Mutating a minibinder against a flagellar basal-body/hook protein

The target is a flagellar basal-body/hook protein C-terminal domain-containing protein from Oceanospirillales: MKVDSAFNSGLAGIQAGQKSLRAAAQSIAEAGTAAPQVDVASSLVELKTSQRQVEASAKTVKVADEVLGTLIDTLA

The starting binder is: SIAKEIIHEFVKNIQTIGSLVEQLSKRMKKNPKETKEQFELLKEAFKLQKSSFKTVAEALGIEIPDEVEEMAEDVIEEIKKLLKKLS

This is the structural model for those sequences.
């Protein structure tokens, strides 16, 4: 169903964004190691991009839940 | 459950930051200025992760366990403590 697809896509976006935020933190800690391939500027852009993805995805899930009422309560 | 999966992923984020803080602490003596900058950036990165997680939890009606909130605060306080040693 279209609502199920939007809900699942939003949830996947939240999870991917959380993983990307973690990866960006890893890159920050790895800056200045003996073989650094990641620069801080790229890590900060990734961090901000991931934050925006999580927030946008959360809005998508919230809208889908409002259309269906208690869908999230059922899935939790 | 979906709520449990979202909380679990944030717990992984807390644990990853804790591990990275530990790794950086081993480099403080050799590279104090670079390590201080990395701790500052890591602290801000984690604050963004926590803010994003709280936004998701609020939007989805997820109740955050007190233990998870304590874990997150402990990480931030440890970073602050280490930054104080470098100042």
């Amino acid at each position: 169903m279209k609502v199920d697809s939007a809900f699942n896509s939003g949830l996947a976006g939240i999870q991917a964004g959380q993983k990307s935020l973690r990866a960006a933190a890893q890159s920050i800690a790895e800056a200045g190691t003996a073989a650094p391939q990641v620069d801080v500027a790229s890590s900060l852009v990734e961090l901000k991009t991931s934050q925006r993805q999580v927030e946008a995805s959360a809005k998508t899930v919230k809208v889908a839940d409002e259309v269906l009422g208690t869908l999230i309560d059922t899935l939790a | 459950s979906i709520a449990k999966e979202i909380i679990h992923e944030f717990v992984k984020n807390i644990q990853t930051i804790g591990s990275l803080v530990e790794q950086l602490s081993k480099r403080m003596k050799k590279n104090p200025k670079e390590t201080k900058e990395q701790f500052e950036l890591l602290k801000e990165a984690f604050k963004l992760q926590k803010s994003s997680f709280k936004t998701v939890a609020e939007a989805l009606g997820i109740e955050i366990p007190d233990e998870v909130e304590e874990m997150a605060e402990d990480v931030i306080e440890e970073i602050k403590k280490l930054l104080k040693k470098l100042s």

Every structure and binding outcome here comes from computation, and nothing has been measured.

1. The starting binder is the first reference, the design each mutant is built from and compared with. Assume asparagine 13 to alanine and leucine 48 to phenylalanine are introduced. Is binding predicted to drop? Result: Yes, it is predicted to drop. In the reference, first-helix Asn13 hydrogen-bonds to target Arg22, and second-helix Leu48 rests against target Leu47. The mutant cannot be placed reliably on the target. Alanine cannot form that side-chain bond and phenylalanine adds bulk, so either could be responsible.

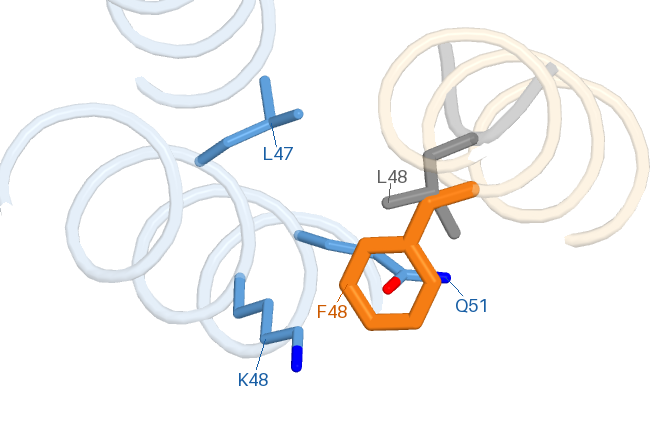
Leucine 48 to phenylalanine near target Leu47, Lys48 and Gln51, with the old side chain gray, the new one orange and target residues blue. Only one of the repeated predictions is pictured each time, with dashes for its possible hydrogen bonds; the discussion ignores those that don't recur across predictions.

2. Would phenylalanine 53 to tyrosine help or hurt the predicted interaction? Result: Hurt. Phe53, in the binder's second helix, only grazes target Gln18, yet adding a hydroxyl leaves the binding arrangement uncertain. So faint a contact does not explain the outcome.

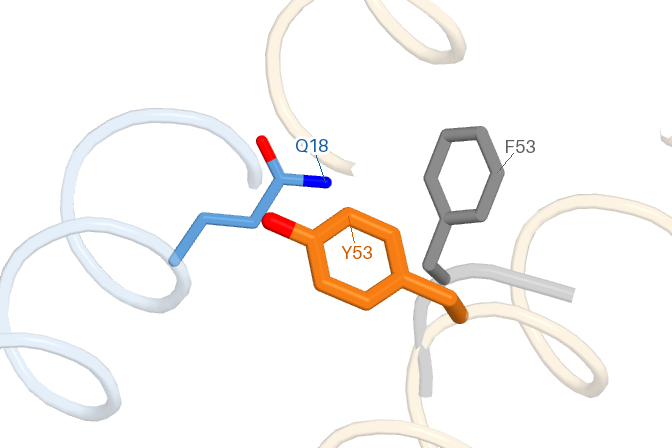
Phenylalanine 53 to tyrosine beside target Gln18.

3. True or false: a mutant with serine 51 to lysine, serine 52 to valine and alanine 59 to isoleucine is predicted to outperform the reference. Result: True, and it becomes the reference. All lie in the second helix, where position 51 makes no lasting target contact either way. Val52 settles against target Leu21, Gln51 and Val54, which serine merely brushed. Ile59 keeps target Lys62 and adds Ala58. Larger nonpolar side chains plausibly fill this surface better, though no mutation is tested alone.

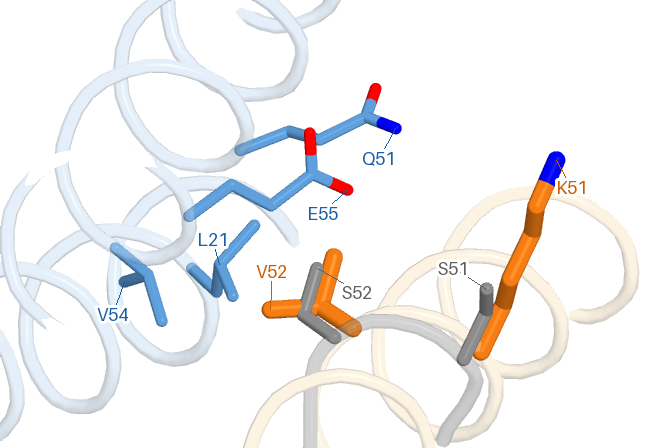
Serine 52 to valine and serine 51 to lysine, with target Leu21, Gln51, Val54 and Glu55.

4. Do serine 1 to leucine, glutamate 9 to asparagine, asparagine 13 to glutamate and valine 52 to alanine make a better or a worse predicted binder? Result: A worse one, with no dependable model of the complex. The binder's terminal Ser1 hardly meets the target, but Glu9 forms a salt bridge with target Arg22, and Asn13 hydrogen-bonds to Arg22 and the Gln18 backbone. Disturbing that network while shrinking the newly gained Val52 may account for the decline.

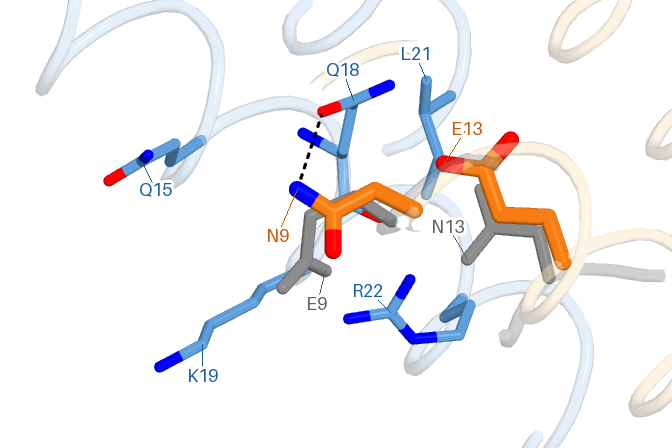
Glutamate 9 to asparagine and asparagine 13 to glutamate, near target Gln18, Lys19 and Arg22.

5. Assume glutamate 9 to asparagine, glutamine 23 to lysine, glutamine 49 to glutamate and glutamate 73 to aspartate are introduced. Is binding predicted to drop? Result: No, it is predicted to rise, and this mutant becomes the reference. The binder shifts, and Asn9 trades the salt bridge with target Arg22 for a hydrogen bond. First-helix Lys23 newly reaches target Ala29. Second-helix Glu49 touches target Leu21 and Leu47 but loses the bond to the Leu21 backbone, while third-helix position 73 stays clear of the target. Credit cannot be divided, but the salt bridge appears dispensable.

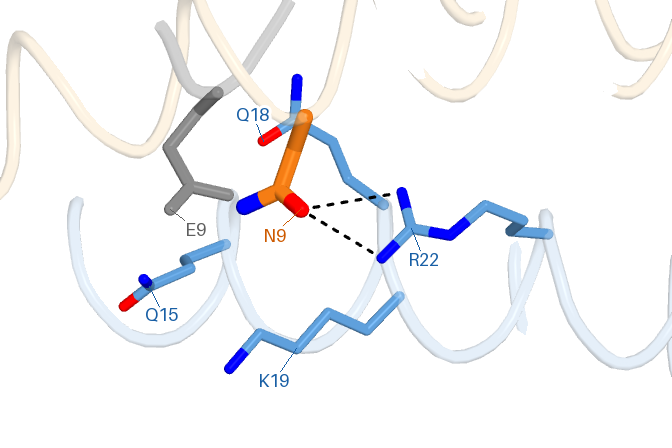
Glutamate 9 to asparagine, with target Gln15, Gln18, Lys19 and Arg22.

6. Would asparagine 9 to aspartate, phenylalanine 10 to tyrosine, arginine 27 to phenylalanine and valine 52 to serine help or hurt predicted binding? Result: Hurt, and badly. No convincing complex emerges. Binder Phe10 only skims target Gln18, but Asn9 bonds to target Arg22, Arg27 to the Ala29 backbone, and Val52 lies against Leu47 and Gln51. Phenylalanine cannot donate arginine's hydrogen bond and serine offers less nonpolar surface, so several losses may combine.

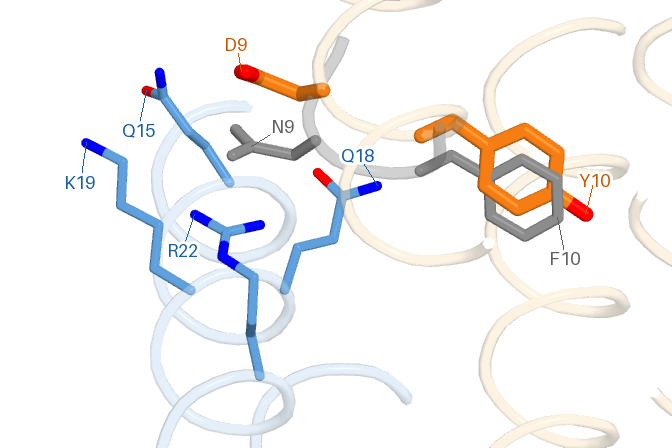
Asparagine 9 to aspartate and phenylalanine 10 to tyrosine, overlaid on the reference pose near target Gln18 and Arg22.

7. True or false: alanine 45 to proline is predicted to outperform the reference. Result: False, it falls far short. Binder Ala45 sits within the second helix, against target Leu44. Proline lacks the backbone hydrogen a helix needs and probably distorts this binding surface, which would explain why the mutant finds no well-defined position.

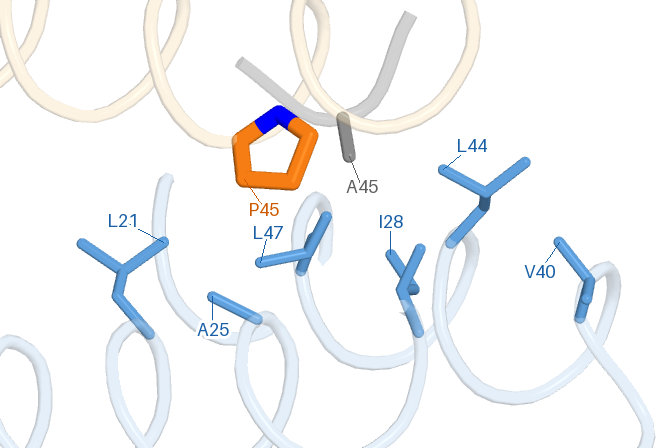
Alanine 45 to proline, with target Leu21, Ala25, Ile28, Val40, Leu44 and Leu47.

8. Is the binder predicted to be better or worse with leucine 41 to phenylalanine, alanine 45 to methionine and leucine 48 to methionine? Result: Worse. Along the second helix, Phe41 keeps target Gln37 but gives up Ile28 and Val40. Met45 exchanges target Leu44 for Leu21, Ala25 and Val40, and Met48 stays on Leu44. The added bulk seems to redistribute the nonpolar contacts without improving the fit.

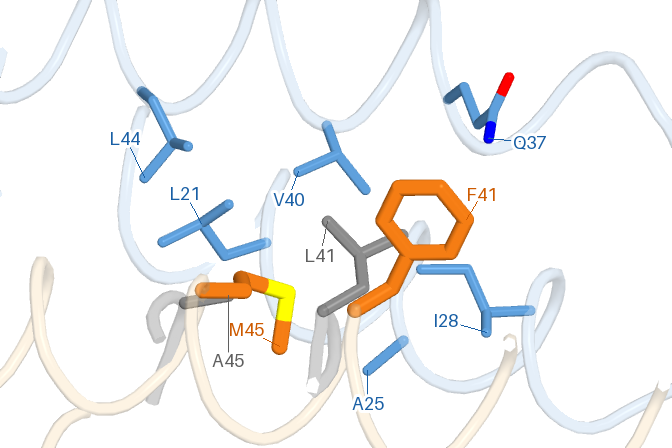
Alanine 45 to methionine and leucine 41 to phenylalanine, among target Leu21, Ala25, Ile28, Gln37, Val40 and Leu44.

9. Assume asparagine 9 to aspartate, lysine 12 to glutamine, leucine 42 to glutamine and valine 52 to threonine are introduced. Is binding predicted to drop? Result: Yes, steeply. The binder moves, and despite its negative charge Asp9 loses the bond to target Arg22. Gln12 removes a like-charge pairing with Arg22, but also the contact. Gln42 replaces nonpolar contact with target Ala25 and Ile28 by a bond to the Ala25 backbone, while Thr52 meets target Leu21, Gln51 and Val54. Losing hold of Arg22 and making nonpolar positions polar may both contribute.

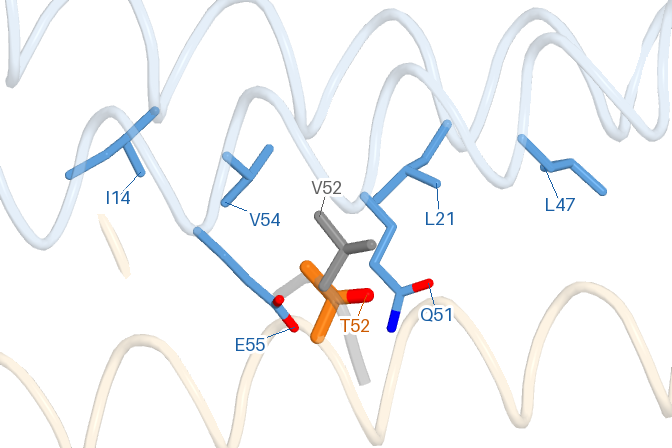
Valine 52 to threonine, with target Ile14, Leu21, Leu47, Gln51, Val54 and Glu55.

10. Would arginine 27 to leucine and valine 52 to leucine help or hurt the predicted interaction? Result: Hurt, by a wide margin. First-helix Leu27 loses arginine's bond to the target Ala29 backbone. Leu52 spreads over target Leu21, Gln51, Val54 and Glu55, but the binder shifts, parting its Ile6 from target Leu11 and its Asn9 and Lys12 from Arg22. Broader contact at one site may come at the expense of the first helix.

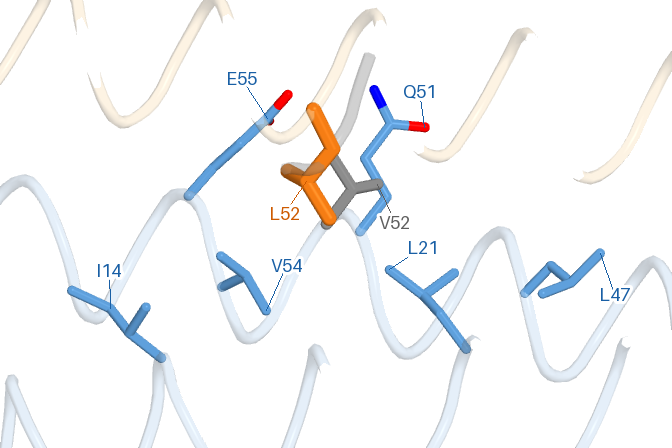
Valine 52 to leucine near target Leu21, Leu47, Gln51, Val54 and Glu55.

11. True or false: glutamate 5 to threonine with leucine 42 to lysine is predicted to beat the reference. Result: False, it does far worse, and its placement is unresolved. In the reference, first-helix Glu5 lies against target Gln15, and second-helix Leu42 covers target Ala25 and Ile28. A charge probably suits that nonpolar patch poorly, although the shorter Thr5 could also matter.

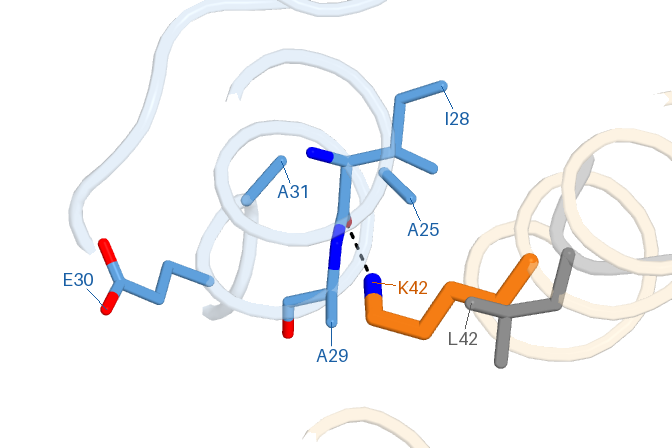
Leucine 42 to lysine beside target Ala25, Ile28 and Ala29.

12. Do glutamine 38 to tyrosine and leucine 41 to tyrosine give a better or a worse predicted binder? Result: Neither, it stays comparable and is not carried forward. Tyr38 leaves target Ile28 for Ala31 and Gly32, while Tyr41 keeps Val40 and swaps Ile28 and Gln37 for Leu44. As the binder shifts, its first residues gain contacts, but its bonds to target Arg22 from Asn9 and to Ala29 from Arg27 disappear. Gains and losses appear to cancel.

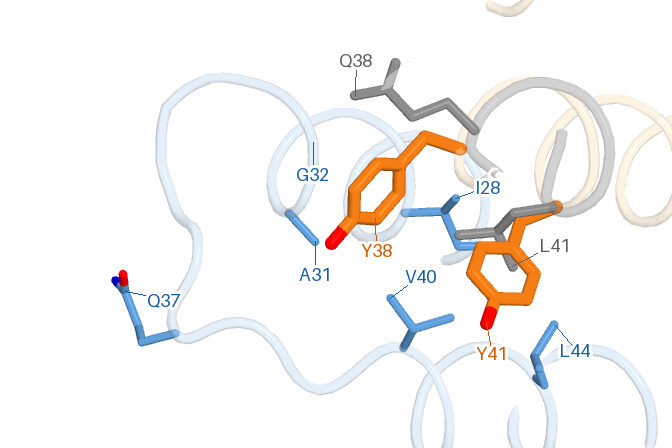
Leucine 41 to tyrosine and glutamine 38 to tyrosine, with target Ile28, Ala31, Gly32, Gln37, Val40 and Leu44.

13. Assume glutamate 5 to aspartate, threonine 16 to isoleucine and isoleucine 59 to valine are introduced. Is binding predicted to drop? Result: Yes, sharply, leaving no trustworthy bound structure. In the reference, Glu5 meets target Gln15, Thr16 meets Arg22 and Gln26, and Ile59 meets Phe7, Val54 and Glu55. Shortening two side chains and removing a hydroxyl beside polar partners could each play a part.

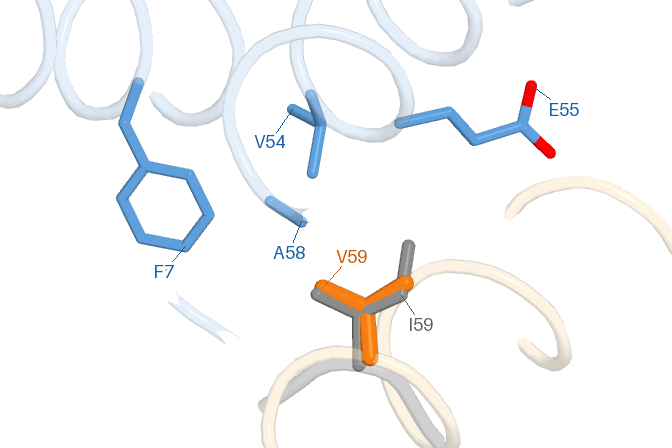
Isoleucine 59 to valine, overlaid on the reference pose with target Phe7, Val54, Glu55 and Ala58.

14. Would glutamine 38 to alanine and leucine 60 to isoleucine help or hurt predicted binding? Result: Hurt, severely. The model cannot settle on a complex. In the reference's second helix, Gln38 touches target Ile28 and bonds to its backbone, and Leu60 nestles against target Phe7 and Leu11. Alanine removes most of a side chain and isoleucine moves a branch, so both ends of this helix may fit less well.

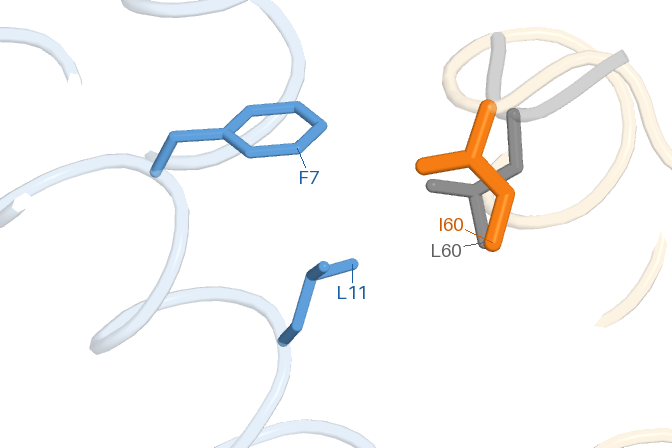
Leucine 60 to isoleucine, overlaid on the reference pose beside target Phe7 and Leu11.

15. True or false: glutamine 38 to isoleucine with leucine 41 to valine is predicted to outperform the reference. Result: True, and the pair is carried forward in a new reference. The binder repositions. Ile38 gives up the backbone bond but contacts target Ile28, Val40 and Leu44, and Val41 moves along to Leu44, Leu47 and Lys48. Binder Leu20 gains target Ile28 and Ala29. Compact, branched side chains seem to suit this largely nonpolar patch. Binder Arg27 loses its bond to target Ala29, so that bond appears unnecessary in this arrangement.

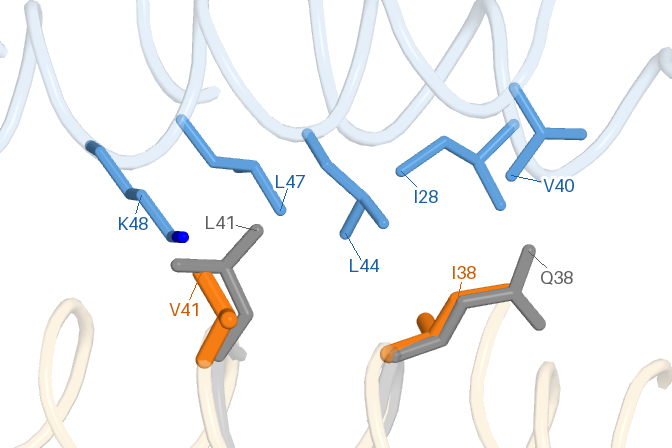
Leucine 41 to valine and glutamine 38 to isoleucine, with the old binder overlaid on the new pose near target Ile28, Val40, Leu44, Leu47 and Lys48.

16. Is the binder predicted to be better or worse with glutamate 5 to arginine and glutamate 49 to glycine? Result: Far worse, and where it would sit is unclear. Binder Glu5 now hydrogen-bonds to target Gln15, and Glu49 to target Gln18. Arginine reverses one charge, while glycine removes the other side chain and may loosen the second helix. Either could undermine these polar attachments.

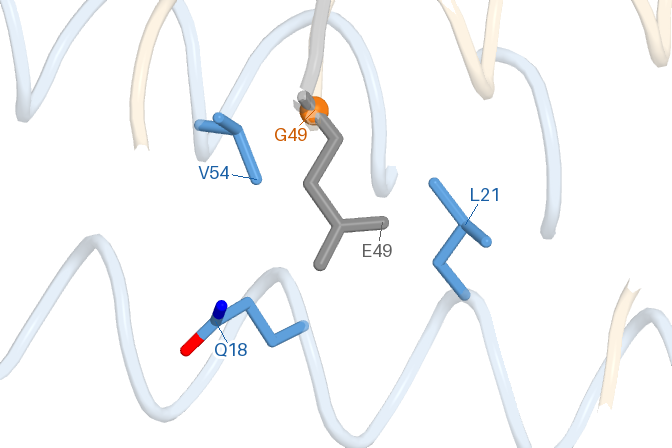
Glutamate 49 to glycine, overlaid on the reference pose with target Gln18, Leu21 and Val54.

17. Assume isoleucine 17 to valine, leucine 20 to lysine, glutamate 37 to valine and isoleucine 59 to proline are introduced. Is binding predicted to drop? Result: Yes, greatly, with no credible docking. In the reference, first-helix Ile17 touches target Leu21, and Leu20 covers Ala25, Ile28 and Ala29. Second-helix Glu37 meets target Leu44, and Ile59 meets Phe7 and Asp65. A charge on a nonpolar patch and a proline in a helix are the likeliest causes, though neither is isolated.

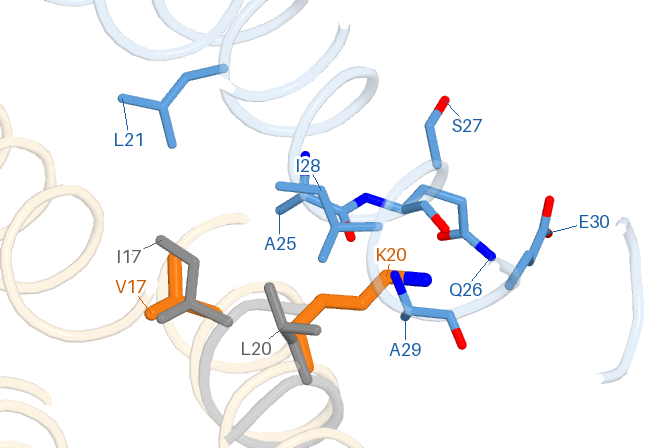
Leucine 20 to lysine and isoleucine 17 to valine, overlaid on the reference pose near target Leu21, Ala25, Ile28 and Ala29.

18. Would isoleucine 6 to histidine, asparagine 13 to histidine and leucine 48 to serine help or hurt predicted binding? Result: Neither, really, so the reference stays. His6 scarcely reaches target Leu11, whereas isoleucine lay against Leu11 and Ile14. His13 keeps a bond to target Arg22 but loses the one to the Gln18 backbone. Ser48 adds a hydrogen bond to target Glu55, which leucine only touched. That gain may offset a looser start to the first helix, where binder Ile2 and Glu5 also lose interactions.

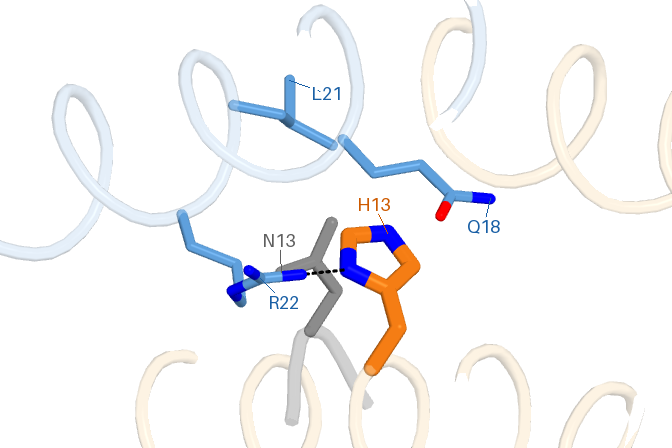
Asparagine 13 to histidine, with target Gln18, Leu21 and Arg22.

19. True or false: leucine 48 to serine alone is predicted to outperform the reference. Result: True, and it becomes the reference. Ser48 keeps leucine's neighbors, target Gln51 and Glu55, and hydrogen-bonds to both. Further along the second helix, binder Thr55 and Ile59 gain target Lys62, while Ala45 loses Gln51. A small hydroxyl side chain seems to suit the polar surface this position now faces. By comparison, the two histidines of the previous mutant together appear to have cancelled this benefit.

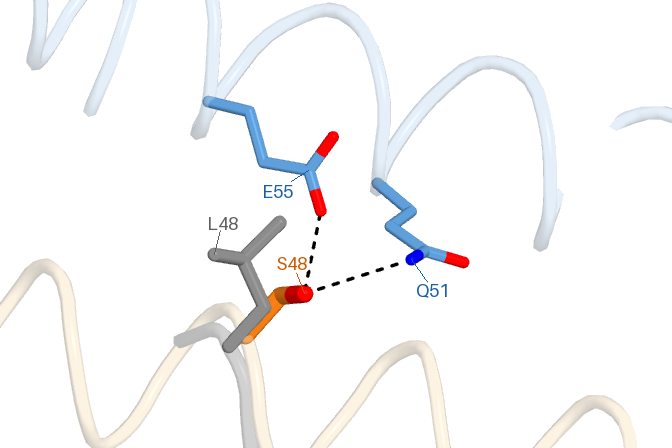
Leucine 48 to serine beside target Gln51 and Glu55.

This last mutant is the best overall, combining the mutations of mutants 3, 5, 15 and 19. It has a confidently modelled interface and is predicted to bind far better than the starting design. Its sequence is: SIAKEIIHNFVKNIQTIGSLVEKLSKRMKKNPKETKEIFEVLKEAFKSEKKVFKTVAEILGIEIPDEVEEMADDVIEEIKKLLKKLS

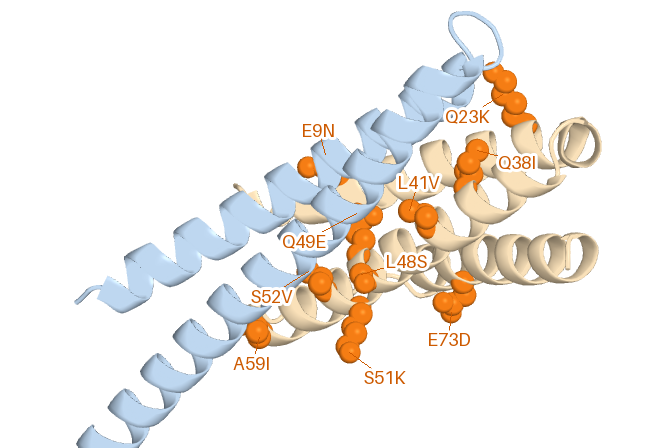
The whole final complex, with the target pale blue, the binder pale orange and side chains that differ from the start as orange spheres.

The predictions favor two binder helices that match the target's nonpolar patches with aliphatic side chains. Binder Ile2, Ile6, Ile59 and Leu60 cover the region around target Phe7 and Leu11, and Val52 meets target Ile14, Val54 and Ala58. Binder Ile17 and Leu20 cover target Leu21, Ala25, Ile28 and Ala29, while Ile38, Val41 and Leu42 fit the patch formed by target Ile28, Val40, Leu44 and Leu47.

At the polar sites, the predictions favor hydrogen-bonding partners: binder Asn9 and Asn13 for target Arg22, Glu5 and Glu49 for target Gln15 and Gln18, and Ser48 for target Gln51 and Glu55. Serine 48 is the only gain shown by a single mutation, and it is tested only after the binder has repositioned.

The clearest things to avoid are proline at binder position 45 and tyrosine at 53, each predicted to weaken binding by itself. Less certainly, because they are tested only in combinations, the predictions disfavor aspartate at 9, lysine at 20, polar or charged residues at 42, proline at 59, and replacing Glu5 or Val52. Aromatic rings at 38 and 41 bring no predicted gain in the mutants tried.